The starting design is a nanobody modelled against a bacterial universal stress protein, lying across a helix and the strand beside it.

Target sequence: MTWLQKNRVLVPIDFSEESFAALNPAREFVQDSSQLYVLHVLSHLHPAEPGVVWNTIDDETRKKHAQEALYERLKNSEYQGAHLGILVGDPSSKIIDYAQEINADLIVIPSHGRTGLSRFFLGSVAERVIRFAHCPVVVLRK

Starting nanobody: QVQLVESGGGLVQAGGSLRLSCAASGSLDNFFEVGWYRQAPGKQRELVAAIYFDGNLTYADSVKGRFTLSRDNAKNTVYLQMNSLKPEDTAVYYCNVNNFKLYWGQGTQVTVSS

Backbone model:
């Protein structure tokens, strides 16, 4: 198997169009979409968020909603069959830990997140993932 | 944590049937996805059949019409009924659950002789 052929490719998603677009080049590394691992990391609830104030939303509910949203986005796409994961916590830490857990042989990180041109958010996550991941990391630029 | 125990594998002649079972340690009602994957020697693990939280069933093209996925929520058990088996169905079959991340069983061998 050549370096360009991978078995378990992790693609972090933040629901931005650029993050979903990363699935295209990620798909070229694998033989089928069941070798793609899509991960979204939810932050801990901020006290000012409406769900926290009303005590009506917990992490399990947030994870369920996010997982269903990923499913609805991808179920009728060429990425049907990708594994959909949701974790809560620090994005870089959870990406690194999940990559280890699934024994990922590549991480593909989009360069822009839900804010589009914000380097601050994705730059710090990507920077830490590059430094601490156990496997190669591809950073996609627009 | 989710633990999965597969059973029902074995040796069967072509044209025969097997029923695989997967008992889960958690409630199936809470899982996003429950299903079966298989891995033949020298090949990558591939999806066989899955049922999603919304009741949607997905089958690999190679098994459509021959395999049936079902579940018994009272027993927290998922079944794969495999009919009209072919030698190319020979593989290790893995139960899989997605509960925000993936959980796998240890696998059960299915061997179909010609």
């Amino acid at each position: 198997m050549t370096w360009l052929q991978k078995n378990r490719v992790l693609v972090p998603i933040d629901f931005s169009e650029e993050s979903f677009a990363a699935l295209n080049p990620a798909r070229e590394f694998v033989q089928d979409s069941s070798q793609l691992y899509v991960l979204h990391v939810l932050s801990h609830l901020h006290p000012a968020e409406p769900g926290v104030v009303w005590n009506t939303i917990d992490d399990e509910t947030r994870k369920k909603h996010a997982q269903e949203a990923l499913y609805e986005r991808l179920k009728n796409s060429e990425y049907q069959g990708a594994h959909l994961g949701i974790l809560v916590g620090d994005p870089s830490s959870k990406i690194i830990d999940y990559a280890q857990e699934i024994n990922a042989d590549l991480i593909v990180i989009p360069s822009h997140g839900r804010t589009g041109l914000s380097r601050f958010f994705l730059g710090s996550v990507a920077e830490r993932v590059i430094r601490f991941a156990h496997c190669p990391v591809v950073v996609l630029r627009k | 944590q989710v633990q999965l125990v597969e059973s029902g594998g074995g040796l069967v002649q072509a044209g025969g049937s097997l029923r695989l079972s997967c008992a889960a340690s958690g409630s199936l009602d809470n899982f996003f996805e429950v299903g079966w994957y298989r891995q033949a020697p020298g090949k990558q693990r591939e999806l066989v059949a899955a049922i999603y939280f919304d009741g949607n069933l997905t089958y690999a093209d190679s098994v459509k019409g021959r395999f049936t996925l079902s579940r018994d929520n009272a027993k927290n058990t998922v079944y794969l009924q495999m009919n009209s088996l072919k030698p190319e169905d020979t593989a290790v079959y893995y139960c899989n659950v997605n509960n925000f991340k993936l959980y796998w069983g240890q696998g059960t061998q299915v061997t179909v002789s010609s």

Residues are numbered sequentially along each chain, not by an antibody scheme. The binder's F32 in CDR1 and Y52, F53, D54 and N56 in CDR2 gather around Y71 on the target helix. CDR3 follows the target strand from H83 to I86, while the binder's framework residues Y37 and W104 rest against target H83. Every structure and binding outcome here is computed, with nothing measured. Each variant is compared with the baseline, the best design so far.

## Variant 1

What happens when the binder takes F32M, Y52I and T58K together?

Prediction: The variant scores far below the baseline. Binder F32 and Y52 both lean on target Y71, while T58 only grazes target Q80. With both rings gone and a lysine added, no reliable binding arrangement emerges, and the swaps cannot be judged separately.

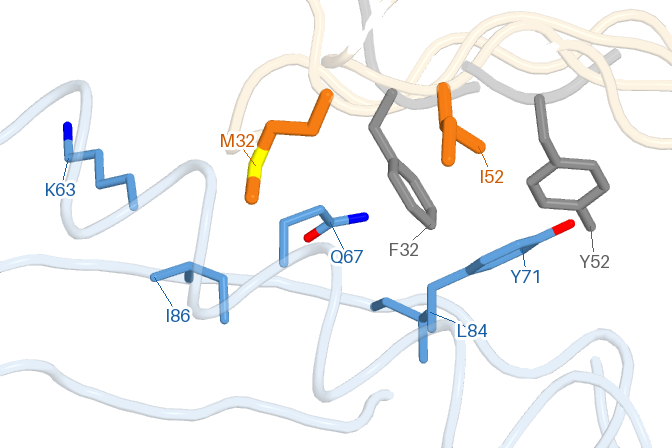
F32M and Y52I near target Q67, Y71 and L84, with old side chains gray, new ones orange and target residues blue. These views use one predicted model apiece and draw its polar contacts as dashes; only those that persist from model to model count as bonds in the text.

## Variant 2

How does N56R in CDR2 fare alone?

Prediction: Predicted binding is much weaker. The asparagine hydrogen-bonds to target Y71, and with arginine the nanobody has no dependable placement. A long, charged side chain may fit poorly here, particularly with target K75 nearby.

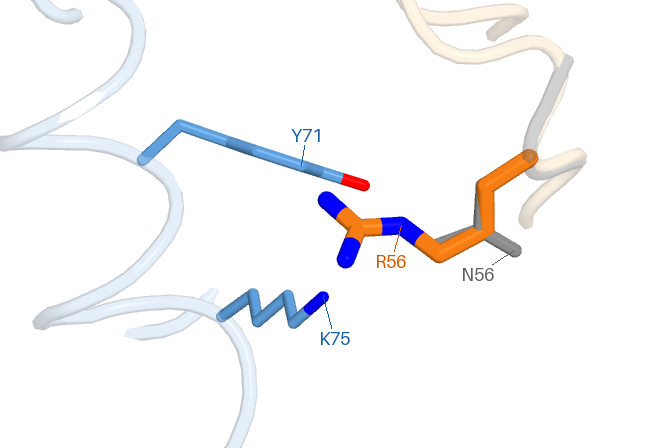
N56R overlaid on the baseline pose, with target Y71 and K75.

## Variant 3

What does F32M do by itself?

Prediction: The calculation strongly disfavors it. Phenylalanine nestles against target Q67, Y71 and L84, bridging helix and strand, whereas methionine leaves the complex uncertain. Its flexible chain may fill that space less well. This swap alone could account for variant 1, though that does not clear the other two.

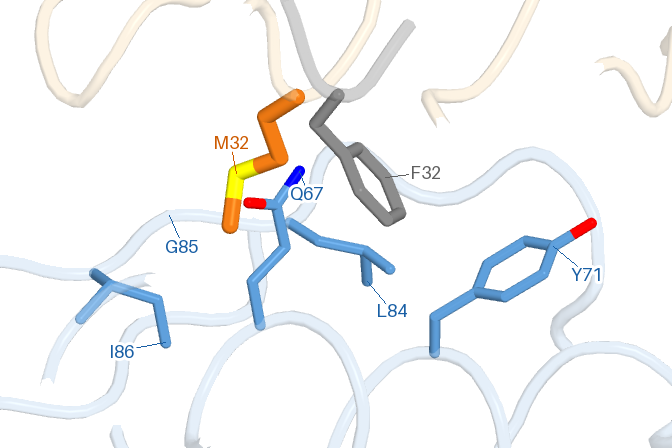
F32M beside target Q67, Y71 and L84.

## Variant 4

Suppose CDR3 takes N98S, F100I and L102I. What follows?

Prediction: Predicted affinity is far lower. Binder N98 hydrogen-bonds to target Q67 and the L84 backbone, F100 lies against target E60, K63, K64 and I86, and L102 covers target Y37 and H83. Reshaping all three yields no convincing complex.

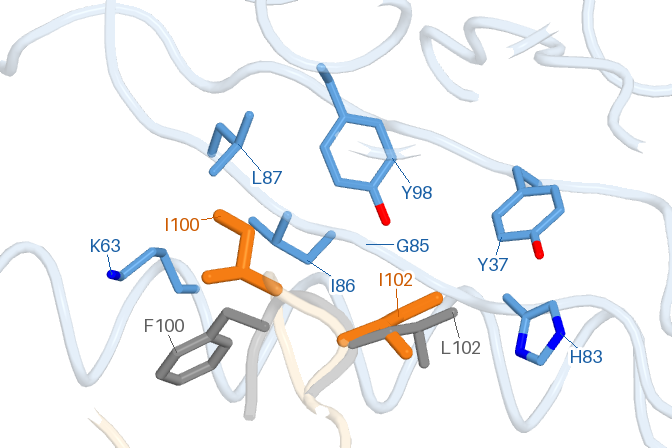
F100I and L102I on the baseline pose, with target Y37, K63, H83 and I86.

## Variant 5

And if the only swap is N98E?

Prediction: It is far inferior by the score, and its placement is unresolved. Asparagine can both donate and accept hydrogen bonds, while glutamate is longer, charged and normally only accepts. That plausibly spoils the links to target Q67 and the L84 backbone.

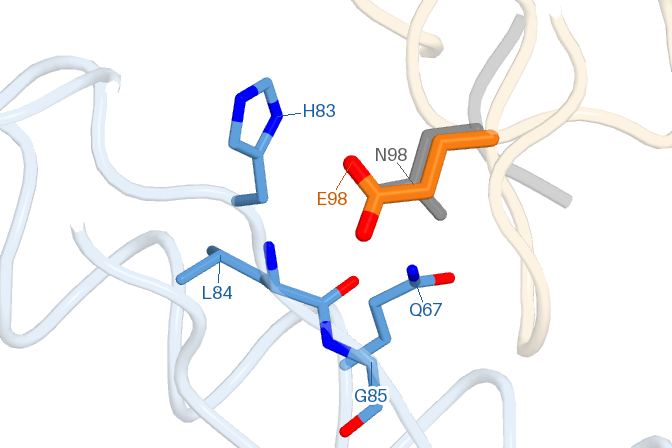
N98E on the baseline pose, with target Q67 and L84.

## Variant 6

Where do N56H, N98T and L102E take the design?

Prediction: It scores far below the baseline. Both asparagines are hydrogen-bond partners, and the leucine's place against target Y37 and H83 now holds a charge. Any of these changes could hurt, but the model is too uncertain to show new contacts.

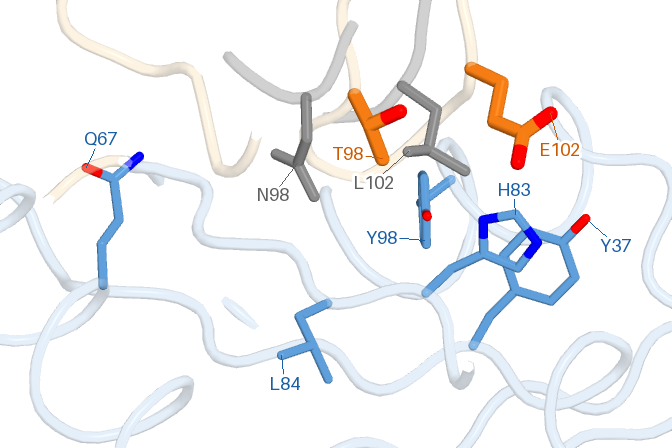
L102E and N98T near target Y37, Q67, H83 and L84.

## Variant 7

What would you expect from F32Y, D54N and F100G?

Prediction: Much weaker binding is predicted, with no settled pose. The swaps add a hydroxyl at a packed position, neutralize an aspartate bonded to target Y71, and remove the ring lying on target K63 and K64. Losing that ring seems costly, but its effect is not isolated.

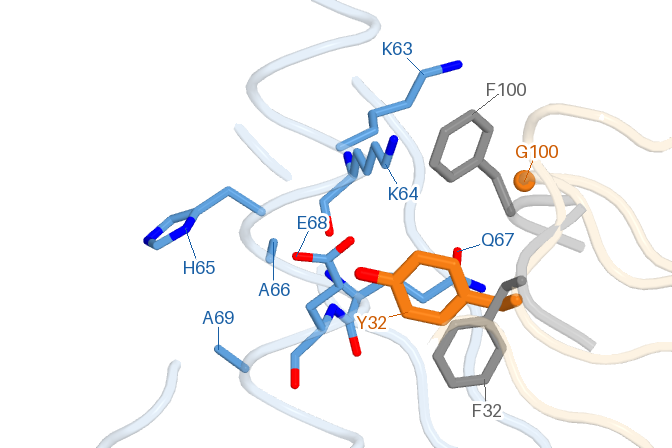
F32Y and F100G on the baseline pose, with target K63, K64 and Q67.

## Variant 8

How does K101R in CDR3 compare?

Prediction: It is far superior by the score and becomes the baseline. Lysine and arginine both touch target E101 and form a salt bridge with it, so the contacts do not explain the gain. Arginine's broad, flat charged group may meet the carboxylate with better geometry.

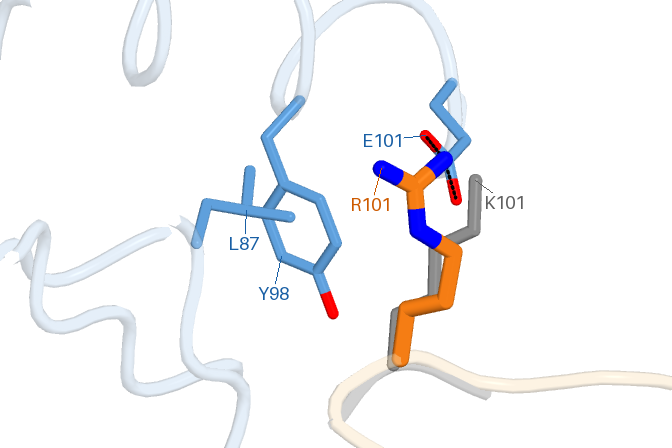
K101R with target L87, Y98 and E101.

## Variant 9

With binder R101 carried forward, what comes of N56R, T58I and N98E?

Prediction: The trio is heavily disfavored by the calculation, and no credible pose appears. N56R and N98E, which replace hydrogen-bond partners of target Y71, Q67 and L84, are each damaging alone, so we learn little about T58I.

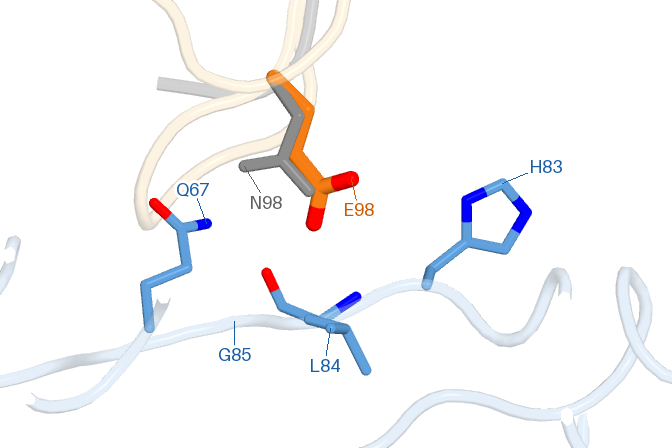
N98E superimposed on the baseline pose, near target Q67, H83 and L84.

## Variant 10

What about three tyrosines, T58Y, F100Y and L102Y?

Prediction: Computed affinity is much lower. Binder Y58 now rests on target Q80, Y100 and Y102 hydrogen-bond to target E60 and H83 respectively, and binder D54 gains a salt bridge to target K75. However, the binder loses its bonds to the backbone of target L84 and I86, and its R101 leaves target E101. Those CDR3 anchors appear to matter more than the additions.

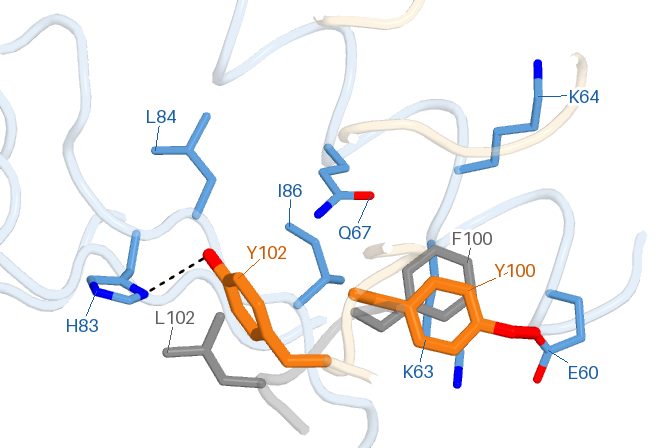
F100Y and L102Y among target E60, Q67, H83 and I86.

## Variant 11

Which way does D54S move the design?

Prediction: Modelled binding is far weaker. The aspartate sits near the like-charged target E72, but it also touches and hydrogen-bonds to target Y71. Serine gives no trustworthy pose, suggesting that aspartate's contribution outweighs any repulsion.

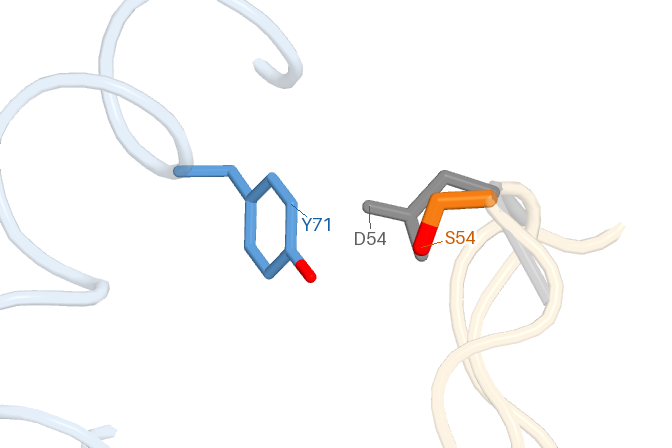
D54S on the baseline pose, beside target Y71.

## Variant 12

What does a larger ring, F100W, do?

Prediction: The variant scores far below the baseline. Tryptophan keeps the contacts with target K63, K64 and Q67 and the backbone bond to I86. It adds packing on target E60 and I86, and binder R101 reaches target L87. These contacts do not explain the drop, a reminder that touching more need not help.

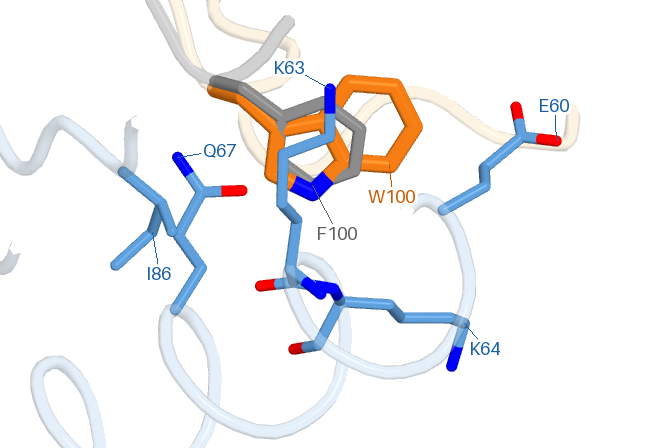
F100W with target E60, K63, K64, Q67 and I86.

## Variant 13

How do F32L, Y52W and F100M fare together?

Prediction: By the score, they are greatly inferior. Two rings bordering target Y71 are replaced, as is the ring on target K63 and K64. The nanobody cannot be placed reliably, and no single swap can be blamed.

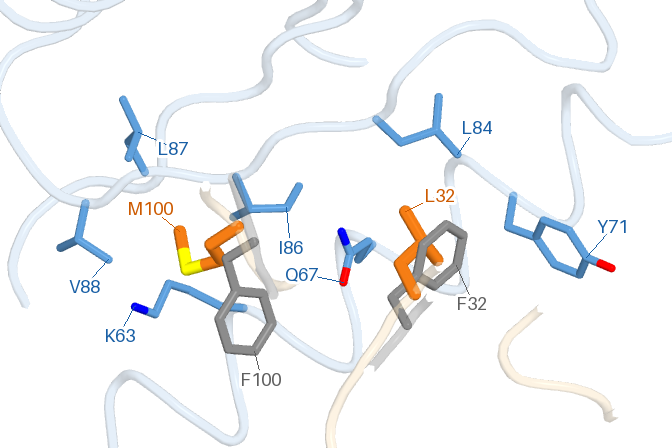
F100M and F32L on the baseline pose, with target K63, Q67, Y71 and L84.

## Variant 14

And F32L with F53Y and T58I?

Prediction: Predicted binding is stronger, and all three swaps join the baseline. Binder L32 keeps phenylalanine's contacts with target Q67, Y71 and L84. Binder Y53 still lies on target E68 and Y71 and adds a hydrogen bond to E72, while I58 packs against target Q80, which threonine only brushes.

Elsewhere, binder Q44 bonds to target R8, binder D54 forms a salt bridge with target K75, and binder F100 regains packing on target I86. The added hydroxyl and fuller packing may both help, but the credit belongs to the set.

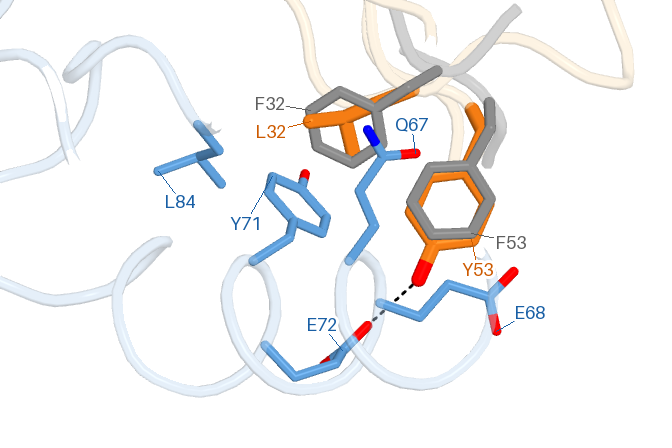
F32L and F53Y with target Q67, E68, Y71, E72 and L84.

## Variant 15

On this baseline, how does N56R behave?

Prediction: The calculation again disfavors it strongly. Asparagine still bonds to target Y71, and arginine leaves the pose in doubt. The same result in two backgrounds suggests a local preference.

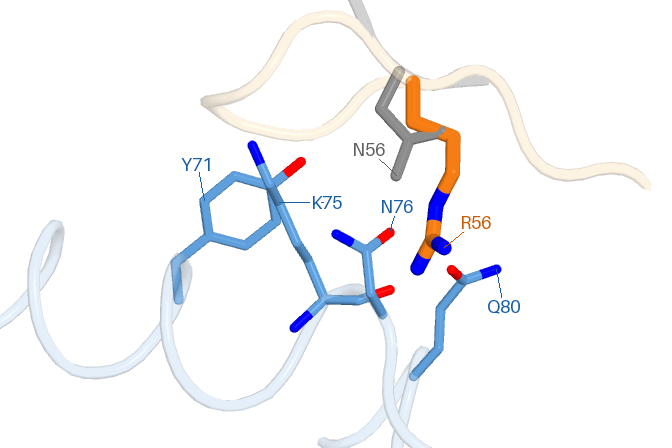
N56R on the baseline pose, with target Y71, K75, N76 and Q80.

## Variant 16

What results from combining N56R, N98E and L102P?

Prediction: Expected affinity is far lower, and no clear complex emerges. Alongside two individually harmful swaps, proline replaces the leucine on target Y37 and H83. It may also distort the CDR3 backbone, though its share is unknown.

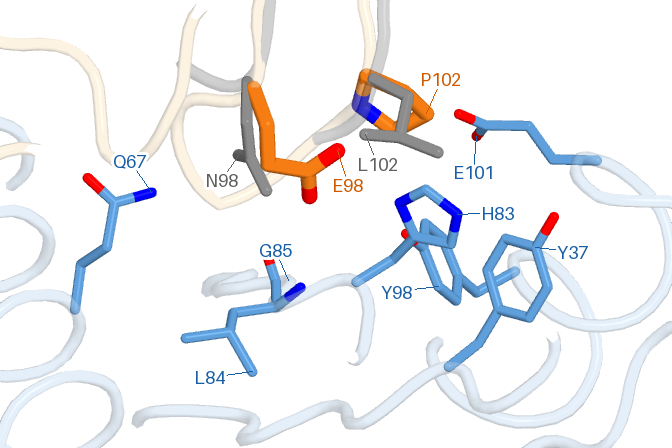
N98E and L102P on the baseline pose, with target Y37, Q67, H83 and L84.

## Variant 17

What if N30S accompanies N56R and L102P?

Prediction: This variant is far inferior by the score and lacks a reliable placement. Binder N30 hardly reaches target K64, so the changes facing target Y71 and H83 are likelier causes. N56R alone could suffice.

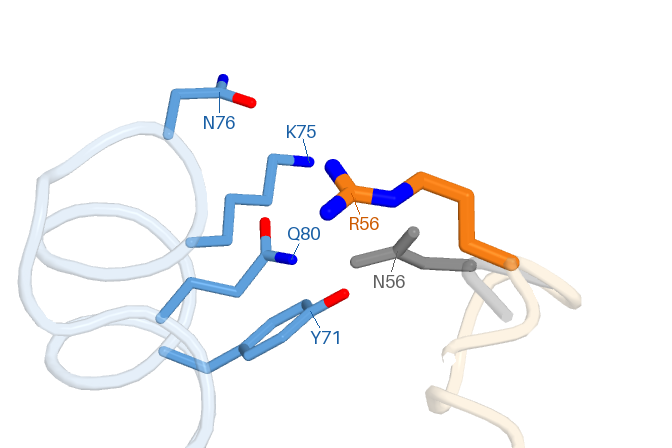
N56R overlaid on the baseline pose, near target Y71 and K75.

## Variant 18

How do N30D, D54K and F100L compare with the baseline?

Prediction: They score far below it. Lysine could attract target E72, but it forfeits aspartate's salt bridge and may repel target K75. Leucine removes the ring lying on target K63 and K64, and any benefit from binder D30 near K64 is hidden. Without a dependable pose, these explanations remain inferences.

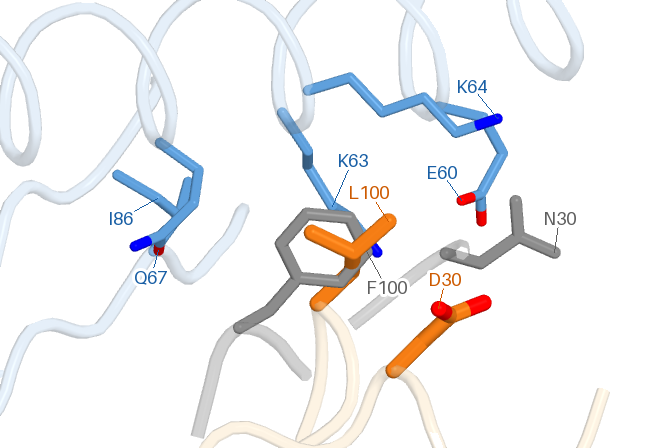
F100L and N30D near target E60, K63, K64 and I86.

## What the target wants

The best design is variant 14, which carries F32L, F53Y, T58I and K101R. It scores far above the start, and its interface is predicted with confidence.

Final sequence: QVQLVESGGGLVQAGGSLRLSCAASGSLDNFLEVGWYRQAPGKQRELVAAIYYDGNLIYADSVKGRFTLSRDNAKNTVYLQMNSLKPEDTAVYYCNVNNFRLYWGQGTQVTVSS

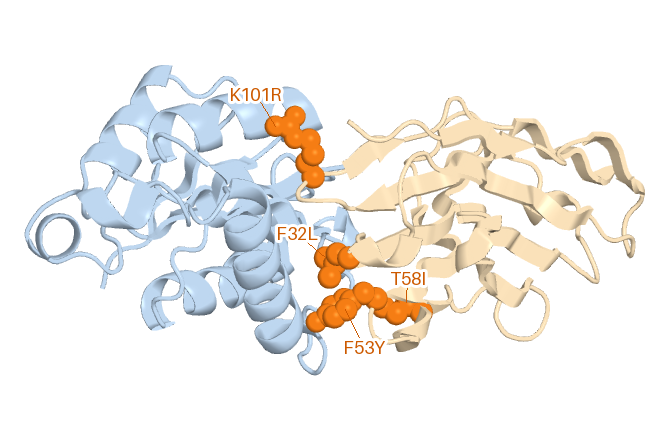
The final complex, with the target pale blue, the binder pale orange and side chains that differ from the start as orange spheres.

The predictions favor a binder that encloses target Y71. That means leucine or phenylalanine at binder position 32, aromatic rings at 52 and 53, and short hydrogen-bonding side chains at D54 and N56. Binder Y53 and I58, favored as a set with L32, extend this patch to target E72 and Q80.

In CDR3, they favor N98 and F100 bonded to the target strand's backbone, with arginine at 101 paired with target E101. Binder L102 supplies nonpolar packing on target Y37 and H83, although, like Y52, it is never changed alone.

The clearest swaps to avoid are F32M, D54S, N56R, N98E and F100W, each strongly disfavored by itself. Predicted binding here appears to reward close fit and intact anchors more than added bulk or extra contacts.